The target was the FimD/PapC C-terminal domain-containing protein from Citrobacter freundii, and the sequence used may be a single domain of it.

Target sequence: MVPRDGAVVKVTFATQQGQSVFVTLRRSDNSFIPLGANILNEQGESVGAMGQAGRAFLRGIEQRGSLKVIWGSDAASYCDVSYQIPDAPAMIGKSIRLETLICQMPGAGK

Starting binder, an 86-residue minibinder and the first parent: SAEEQENMLDVVITLSDMITILLGKGNIRMARLFISDQLGLLKELAKSSPEAARAHRELRAVRGDPFRYARVLKEAVRRLEAEARQ

The predicted pose of the binder on its target:
Amino acid sequence: MVPRDGAVVKVTFATQQGQSVFVTLRRSDNSFIPLGANILNEQGESVGAMGQAGRAFLRGIEQRGSLKVIWGSDAASYCDVSYQIPDAPAMIGKSIRLETLICQMPGAGK
Amino acid sequence: SAEEQENMLDVVITLSDMITILLGKGNIRMARLFISDQLGLLKELAKSSPEAARAHRELRAVRGDPFRYARVLKEAVRRLEAEARQ
């Protein structure tokens, strides 16, 4: 019953070779995400950083998942984003354009 | 379309921020990837924008040196923004 060969499938992102993703992120508390905030995938790898006006470019993300946006070391200095890239996404040039996503601030801040 | 061109300019400007930030953080690998993305967009914009054509030409010439690229990029973005106001 136990197949032994499933481990050879490497599901590496076509990450650094894949398409970039353009997205706007806003904090759930209506504050701005600081310029330069680091954006991490579920494996803790950096996939981009925050630009001005909540805009970011990302590379190395999966079709769907979570991102963590971090601008400090304390508990109130990050937020989390859930995302899903549609099957036929909007494009800008060769990059995928996602609709604005909400970056959920942690409830632990109060 | 004019809307598509305006959107591409917004993306070029956003990429300028990203490149500068990544270089400041020492993430040269990712900065090079975004430089490649930006050059592709500038080439598309160059079809309808003389300043984008100039920017593409100037930035492509220095793409091997990301820090020089970023310095040239600042002036190129200013010219692109000025053109877009007209």

The structures described here are computed models, and the binding outcomes were likewise estimated by computation, from predicted interface scores; none of this has been measured.

### Variant 1: positions 10, 11 and 34

This variant carried three substitutions: glycine in place of Asp10, threonine in place of Val11, and leucine in place of Phe34. Together they were predicted to diminish binding severely. In the parent, Asp10 and Val11 sat on helix 1, where Asp10 formed a salt bridge with the target's Arg55 and Val11 lay against the target's Phe22, Phe57 and Ile92. Phe34, on helix 2, covered the target's Phe57, Leu58 and Arg59. The model of the variant no longer placed the binder reliably, so no new contacts could be read. The set removed a charge and reduced hydrophobic bulk, but the individual contributions could not be separated. The parent was unchanged.

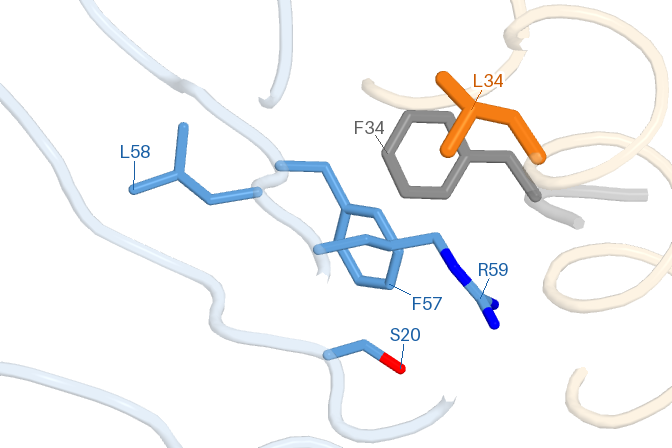
Leucine in place of Phe34, with the old side chain in gray, the new one in orange, and the target's Ser20, Phe57, Leu58 and Arg59 in blue. Throughout, dashed lines are the polar contacts of just the one model drawn; the text counts only contacts that most of the models share.

### Variant 2: position 11

Leucine in place of Val11 left predicted binding essentially unchanged. This helix 1 residue touched the target's Phe22, Phe57 and Ile92 before the substitution and the same three afterwards. Nearby, the binder's Met18 exchanged a contact with the target's Met50 for contacts with Ala56 and Phe57, and Thr14 lost its contact with Phe22. Valine and leucine are both aliphatic, which probably explains why this greasy part of the target accepted either. The substitution was not carried forward.

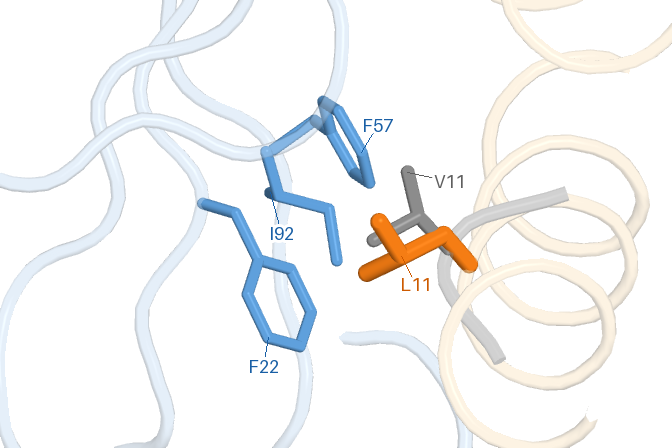
Leucine in place of Val11, shown with the target's Phe22, Phe57 and Ile92.

### Variant 3: position 34

With tryptophan in place of Phe34, predicted affinity stayed about level with the parent. The helix 2 side chain kept all three of its neighbors on the target: Phe57, Leu58 and Arg59. Around it, the binder's Met30 lost contact with the target's Val47, and Asp37 gave up a hydrogen bond to Ser20 while gaining contact with Phe57. One aromatic side chain had replaced another, a likely reason for the small effect. The parent kept Phe34.

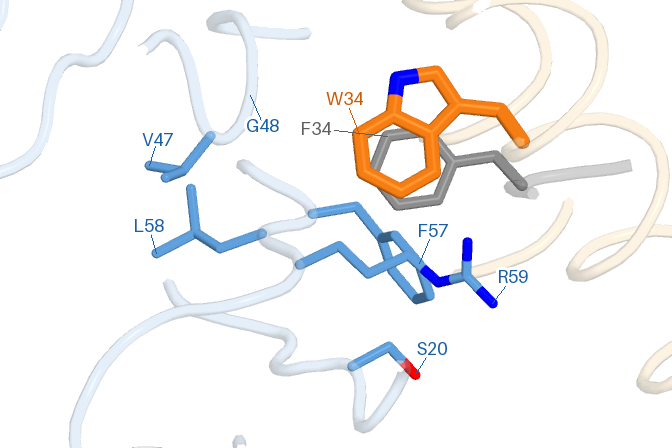
Tryptophan in place of Phe34, shown with the target's Ser20, Val47, Gly48, Phe57, Leu58 and Arg59.

### Variant 4: position 21

Tyrosine in place of Ile21 was predicted to weaken binding. In the parent, Ile21 sat on helix 1 against the target's Leu35 and Gly36. Tyrosine kept the contact with Gly36, added one with Ala49 and made a hydrogen bond to the backbone of Gly36, but it lost Leu35. The binder's Lys25 also lost its own hydrogen bond to the Gly36 backbone. Tyrosine is larger and more polar than isoleucine, and may have claimed space and a bonding partner that the parent used better. Ile21 was retained.

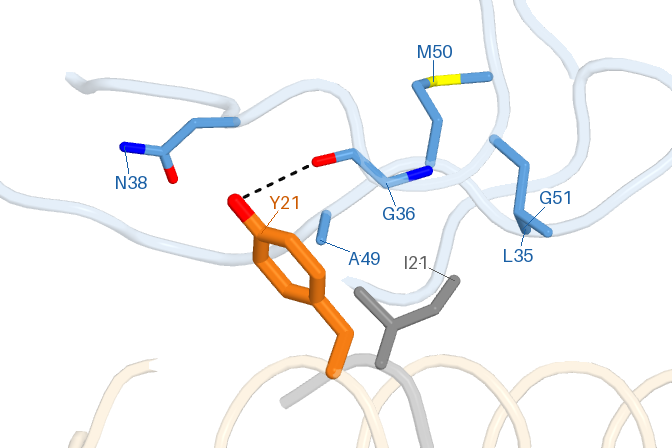
Tyrosine in place of Ile21, shown with the target's Leu35, Gly36, Asn38, Ala49, Met50 and Gly51.

### Variant 5: position 18

Histidine in place of Met18 produced no real change in predicted binding. Met18, on helix 1, had rested on the target's Ala49 and Met50. Histidine held both contacts, reached Ala56 and Phe57 as well, and hydrogen-bonded to the backbone of Ala49 and Phe57. Elsewhere, the binder's Asp37 lost its hydrogen bond to the target's Ser20, and Phe34 traded Leu58 for Gly48. The new polar contacts may simply have offset what was lost. The parent kept Met18.

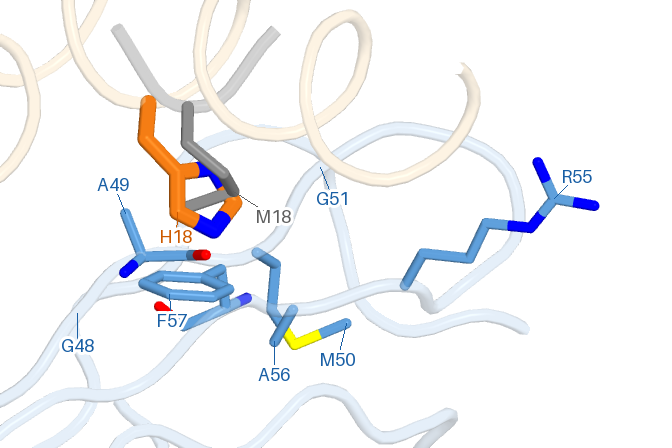
Histidine in place of Met18, shown with the target's Gly48, Ala49, Met50, Gly51, Arg55, Ala56 and Phe57.

### Variant 6: position 25

Arginine in place of Lys25 was predicted to boost binding. Lys25, on helix 1, had hydrogen-bonded to the backbone of the target's Gly36 and lain against that residue. Arginine preserved the hydrogen bond, though not the closer packing. The binder's Thr14 and Asp17 gained contacts with the target's Ala56 and Gly51, while Ile21 lost Leu35. Both side chains are positively charged, but arginine has more hydrogen-bonding groups, which may have helped at this exposed backbone. This variant became the new parent, so Arg25 was carried forward.

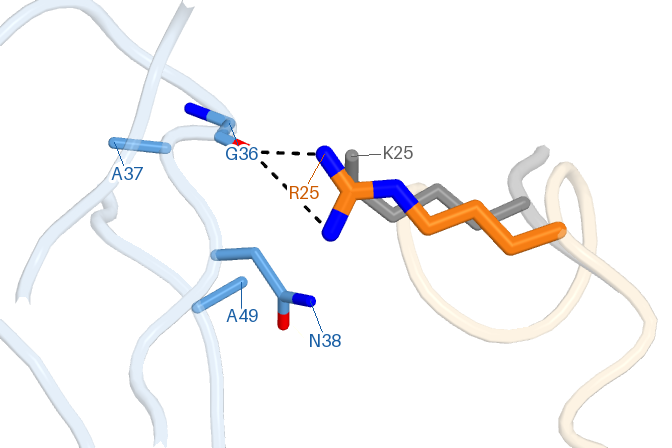
Arginine in place of Lys25, shown with the target's Gly36, Ala37, Asn38 and Ala49.

### Variant 7: position 21

Glutamine in place of Ile21 sharply reduced predicted affinity. In the current parent, Ile21 touched the target's Gly36 and Ala49. Glutamine contacted Leu35 and Gly36 instead, without a hydrogen bond to repay the cost of burying its polar group. The binder's Asp10 and Asp17 also lost packing against the target's Arg55 and Gly51, respectively. As with tyrosine here, added polarity is a plausible cause. Ile21 stayed in the parent.

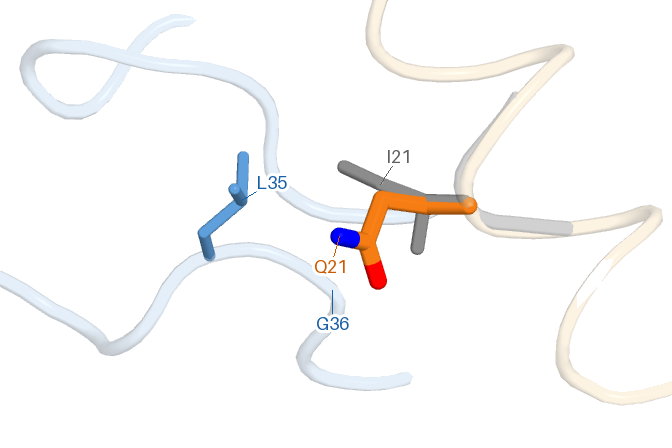
Glutamine in place of Ile21, with the old binder laid onto the new pose and the target's Leu35 and Gly36 shown.

### Variant 8: position 18

Phenylalanine in place of Met18 was predicted to bind much more weakly. Met18 had touched the target's Ala49, Met50 and Phe57; phenylalanine kept these and added Gly51, Arg55 and Ala56. Against that, the binder's Met8 lost the target's Ile92, Thr14 lost Ala56, and Asp17 lost Gly51. The local gain in contacts does not account for so large a drop, and the losses around it offer only a partial explanation. The parent kept Met18.

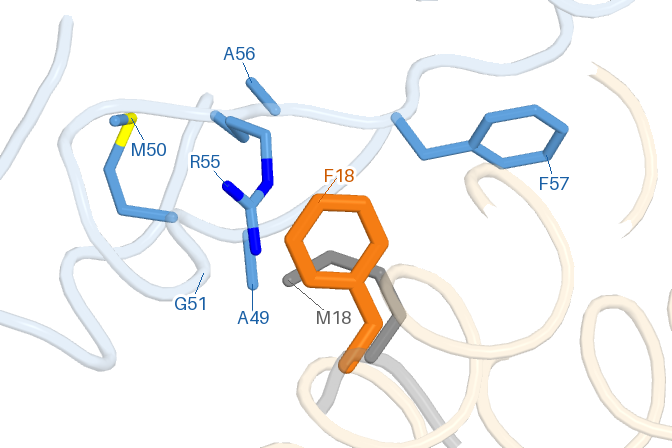
Phenylalanine in place of Met18, shown with the target's Ala49, Met50, Gly51, Arg55, Ala56 and Phe57.

### Variant 9: positions 14, 17 and 34

This variant combined aspartate in place of Thr14, tyrosine in place of Asp17, and methionine in place of Phe34. Predicted binding was far weaker. On helix 1, Thr14 had packed against the target's Phe22, Arg55 and Ala56; aspartate retained only Arg55, through a salt bridge. Asp17 had hydrogen-bonded to both the side chain and the backbone of Gln52, whereas tyrosine merely lay against that residue. On helix 2, methionine kept Phe57 but lost Leu58 and Arg59. A new salt bridge evidently did not compensate for the combined losses, and no single substitution could be blamed. None was carried forward.

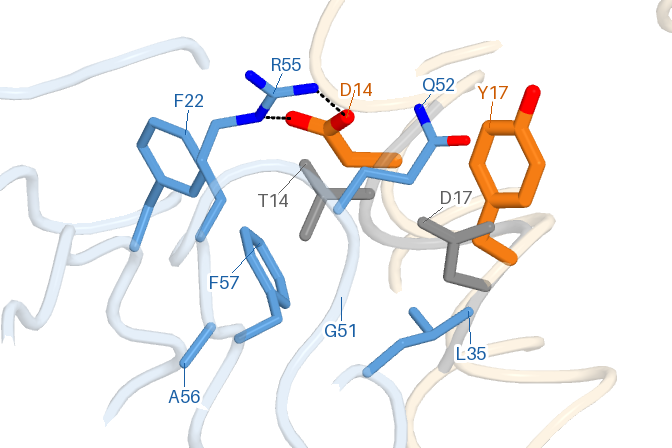
Aspartate in place of Thr14 and tyrosine in place of Asp17, shown with the target's Phe22, Leu35, Gly51, Gln52, Arg55, Ala56 and Phe57.

### Variant 10: position 37

Proline in place of Asp37 was predicted to diminish binding. Asp37, on helix 2, had formed a salt bridge with the target's Arg59, hydrogen-bonded to Ser20 and touched Phe57. Proline kept only the contact with Phe57. The binder's Leu33 lost its packing against Arg59, although its backbone now hydrogen-bonded to that residue. The loss of a negative charge opposite a positive one probably contributed, and proline is also a poor fit within a helix. Asp37 remained in the parent.

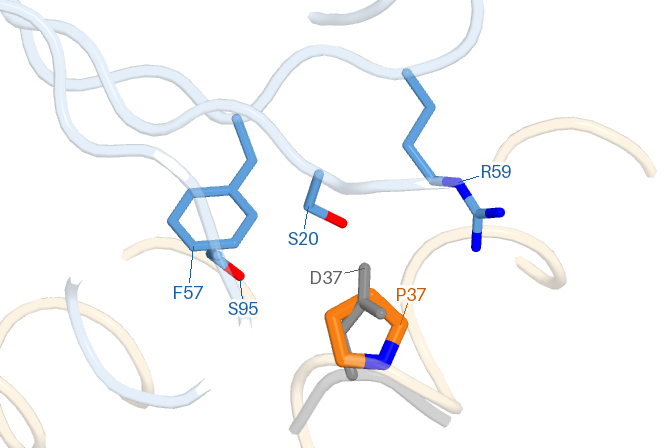
Proline in place of Asp37, shown with the target's Ser20, Phe57, Arg59 and Ser95.

### Variant 11: position 34

Glutamine in place of Phe34 gave weaker predicted binding. The parent's phenylalanine spanned the target's Phe57, Leu58 and Arg59, while glutamine reached only Phe57. Tryptophan had preserved all three contacts and the predicted affinity, so the missing aromatic surface is a reasonable explanation. Phe34 was kept.

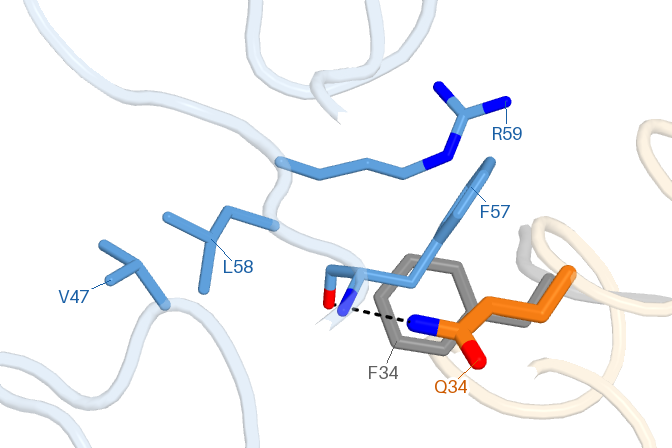
Glutamine in place of Phe34, shown with the target's Val47, Phe57, Leu58 and Arg59.

### Variant 12: position 10

Leucine in place of Asp10 was predicted to strengthen binding. Asp10, on helix 1, had packed against the target's Arg55 and formed a salt bridge with it. Leucine kept the packing but could not form the salt bridge. The binder's Asn7 gained a hydrogen bond to the target's Arg97. That bond may have helped, but the contacts do not clearly show why losing a charge pair was favorable. This variant became the new parent, now carrying Leu10 and Arg25.

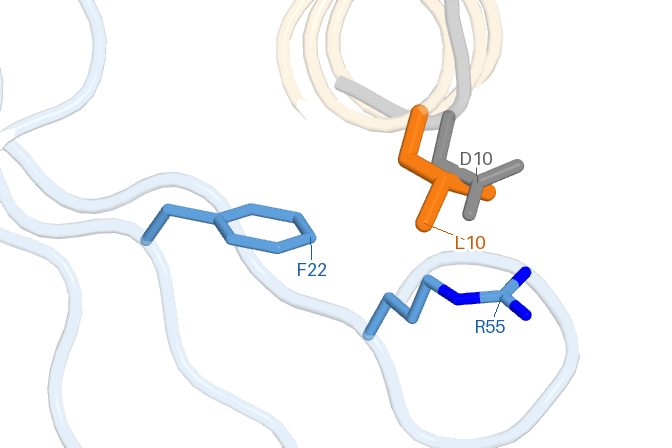
Leucine in place of Asp10, shown with the target's Phe22 and Arg55.

### Variant 13: position 41

With phenylalanine in place of Leu41, predicted affinity increased. Leu41, on helix 2, had made no steady contact with the target. Phenylalanine reached the target's Phe57 and Ile92, although the binder's Asn7 lost its own contact with Ile92. The larger hydrophobic side chain probably covered greasy surface that leucine had left open. Phe41 was carried forward, joining Leu10 and Arg25 in the parent.

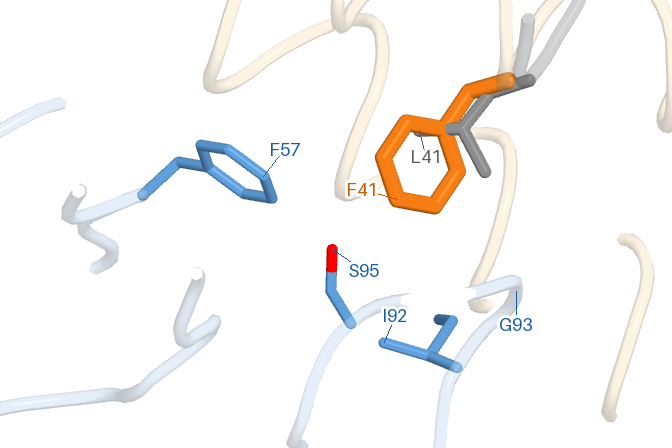
Phenylalanine in place of Leu41, shown with the target's Phe57, Ile92, Gly93 and Ser95.

### Variant 14: position 53

Lysine in place of Ala53 made no appreciable difference to predicted binding. The residue sat on helix 3, away from the target, and neither side chain made a steady contact. No other contact changed, in keeping with a site outside the interface. The parent retained Ala53.

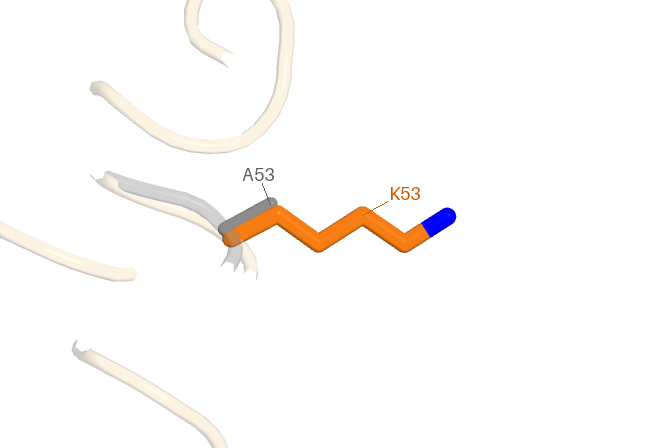
Lysine in place of Ala53, with no target residue close enough to be drawn.

### Variant 15: position 62

Alanine in place of Val62 was predicted to bind about as tightly as the parent. This helix 3 residue had no steady contact with the target before or after the substitution. The binder's Asn7 regained contact with the target's Ile92, with no visible benefit. Trimming a side chain so far from the interface would be expected to matter little. Val62 was kept.

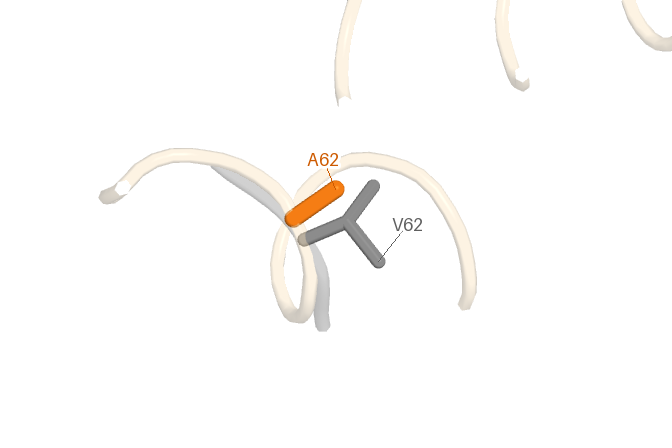
Alanine in place of Val62, with no target residue close enough to be drawn.

### Variant 16: position 48

Arginine in place of Ser48 left predicted affinity roughly where it was. The residue lay on helix 2, beyond the contact surface, and neither serine nor arginine touched the target steadily. The binder's Asn7 lost its hydrogen bond to the target's Arg97, and Phe34 lost contact with Gly48, yet the prediction hardly moved. The parent kept Ser48.

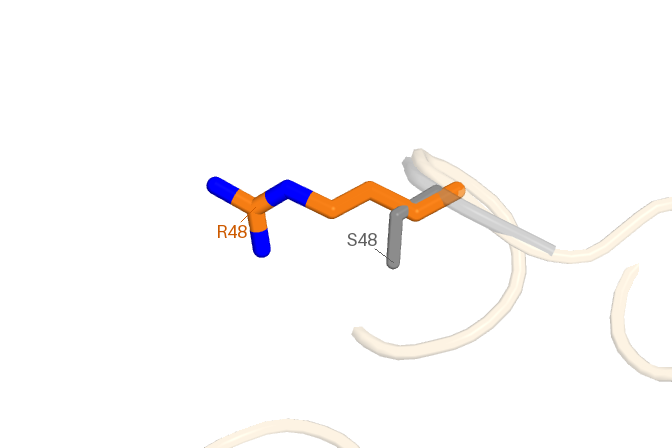
Arginine in place of Ser48, with no target residue close enough to be drawn.

### Variant 17: positions 22, 34 and 48

Here serine in place of Leu22, tyrosine in place of Phe34 and arginine in place of Ser48 were made together. The trio was predicted to strengthen binding. Tyr34 kept the parent's contacts with the target's Phe57 and Arg59 but not Gly48, while positions 22, on helix 1, and 48 had no steady target contact before or after. The binder's Thr14 gained a hydrogen bond to the target's Arg55 and a contact with Phe57; Asn7 lost its bond to Arg97. Arginine at position 48 had been neutral alone, so the gain more likely involved serine, tyrosine or the combination, which were not separated. All three substitutions entered the new parent.

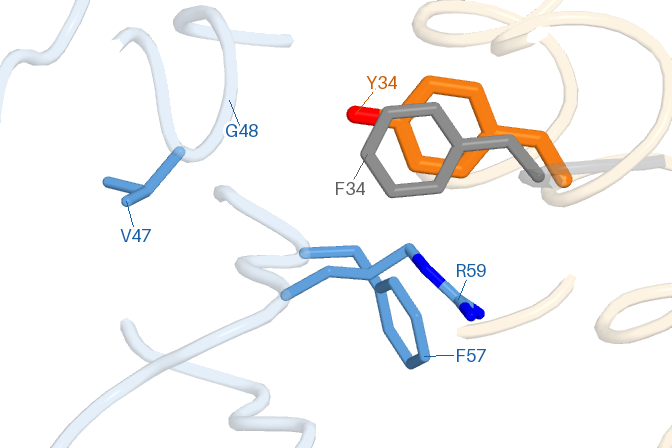
Tyrosine in place of Phe34, shown with the target's Val47, Gly48, Phe57 and Arg59.

### Variant 18: position 41

Isoleucine in place of Phe41 brought no meaningful change in predicted binding. Phe41 had touched the target's Phe57 and Ile92; isoleucine kept only Ile92, while the binder's Asn7 gained contact with that same residue. Both side chains are hydrophobic, and contact with Ile92 may have been enough to hold the prediction level. The parent kept Phe41.

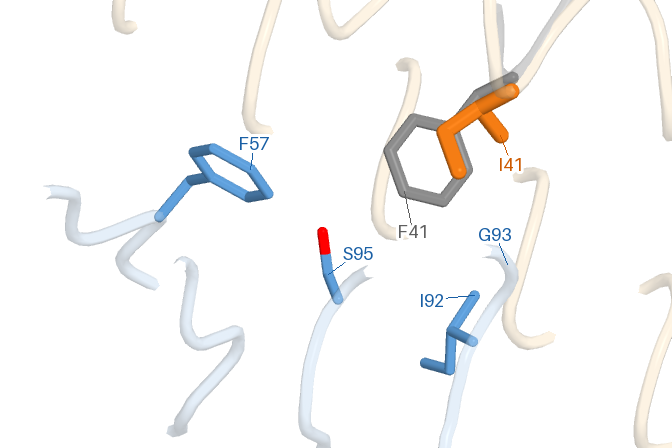
Isoleucine in place of Phe41, shown with the target's Phe57, Ile92, Gly93 and Ser95.

### Variant 19: position 15

Tryptophan in place of Leu15 was predicted to weaken binding. Leu15, on helix 1, had rested on the target's Phe57. Tryptophan held that contact and added Phe22, but its neighbors on the binder lost ground: Met8 lost Ile92, Val11 lost Phe57, and Thr14 lost its hydrogen bond to Arg55. The much larger side chain may have disturbed an already well-filled region. Leu15 stayed.

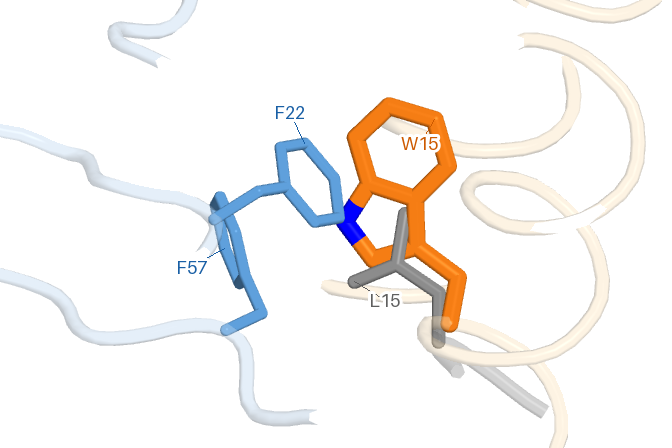
Tryptophan in place of Leu15, shown with the target's Phe22 and Phe57.

### Final design

The best design overall was Variant 17, with predicted binding far stronger than that of the starting binder. It combined Leu10, Ser22, Arg25, Tyr34, Phe41 and Arg48.

Final binder: SAEEQENMLLVVITLSDMITISLGRGNIRMARLYISDQLGFLKELAKRSPEAARAHRELRAVRGDPFRYARVLKEAVRRLEAEARQ

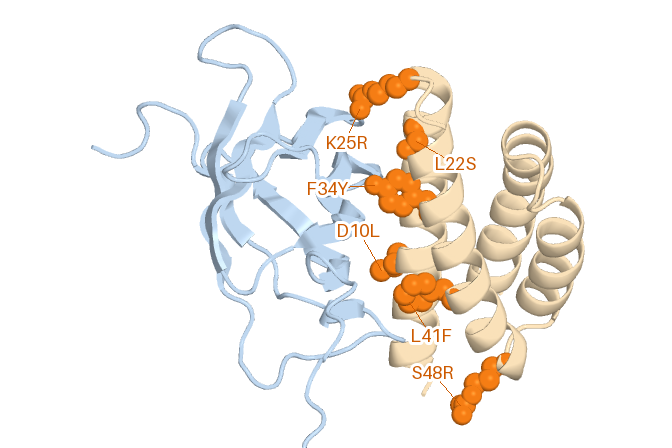
The whole final complex, with the target in pale blue, the binder in pale orange, and the side chains that differ from the start as orange spheres.

### What this target wants from a binder

The predictions favored a hydrophobic helical face laid over the target's Phe22, Phe57 and Ile92. Position 11 accepted valine or leucine. Position 15 favored leucine over tryptophan, and position 41 did better with phenylalanine than with leucine, with isoleucine about equal to phenylalanine. Position 34 suited an aromatic side chain: phenylalanine and tryptophan were equivalent, tyrosine belonged to a successful combination, and glutamine was worse.

Position 21 favored isoleucine, with tyrosine and especially glutamine best avoided. Position 18 tolerated methionine or histidine but not phenylalanine, so more contacts did not guarantee a better prediction.

Polar contacts mattered at particular places. Arginine was preferred over lysine at position 25, beside the target's Gly36 backbone, and aspartate over proline at position 37, facing Arg59. At position 10, however, leucine outperformed aspartate despite losing a salt bridge with Arg55. Thr14 and Asp17 made contacts worth keeping, but they were altered only as part of a combination, so their separate importance remains uncertain. Single substitutions at positions 48, 53 and 62, away from the interface, had little predicted effect.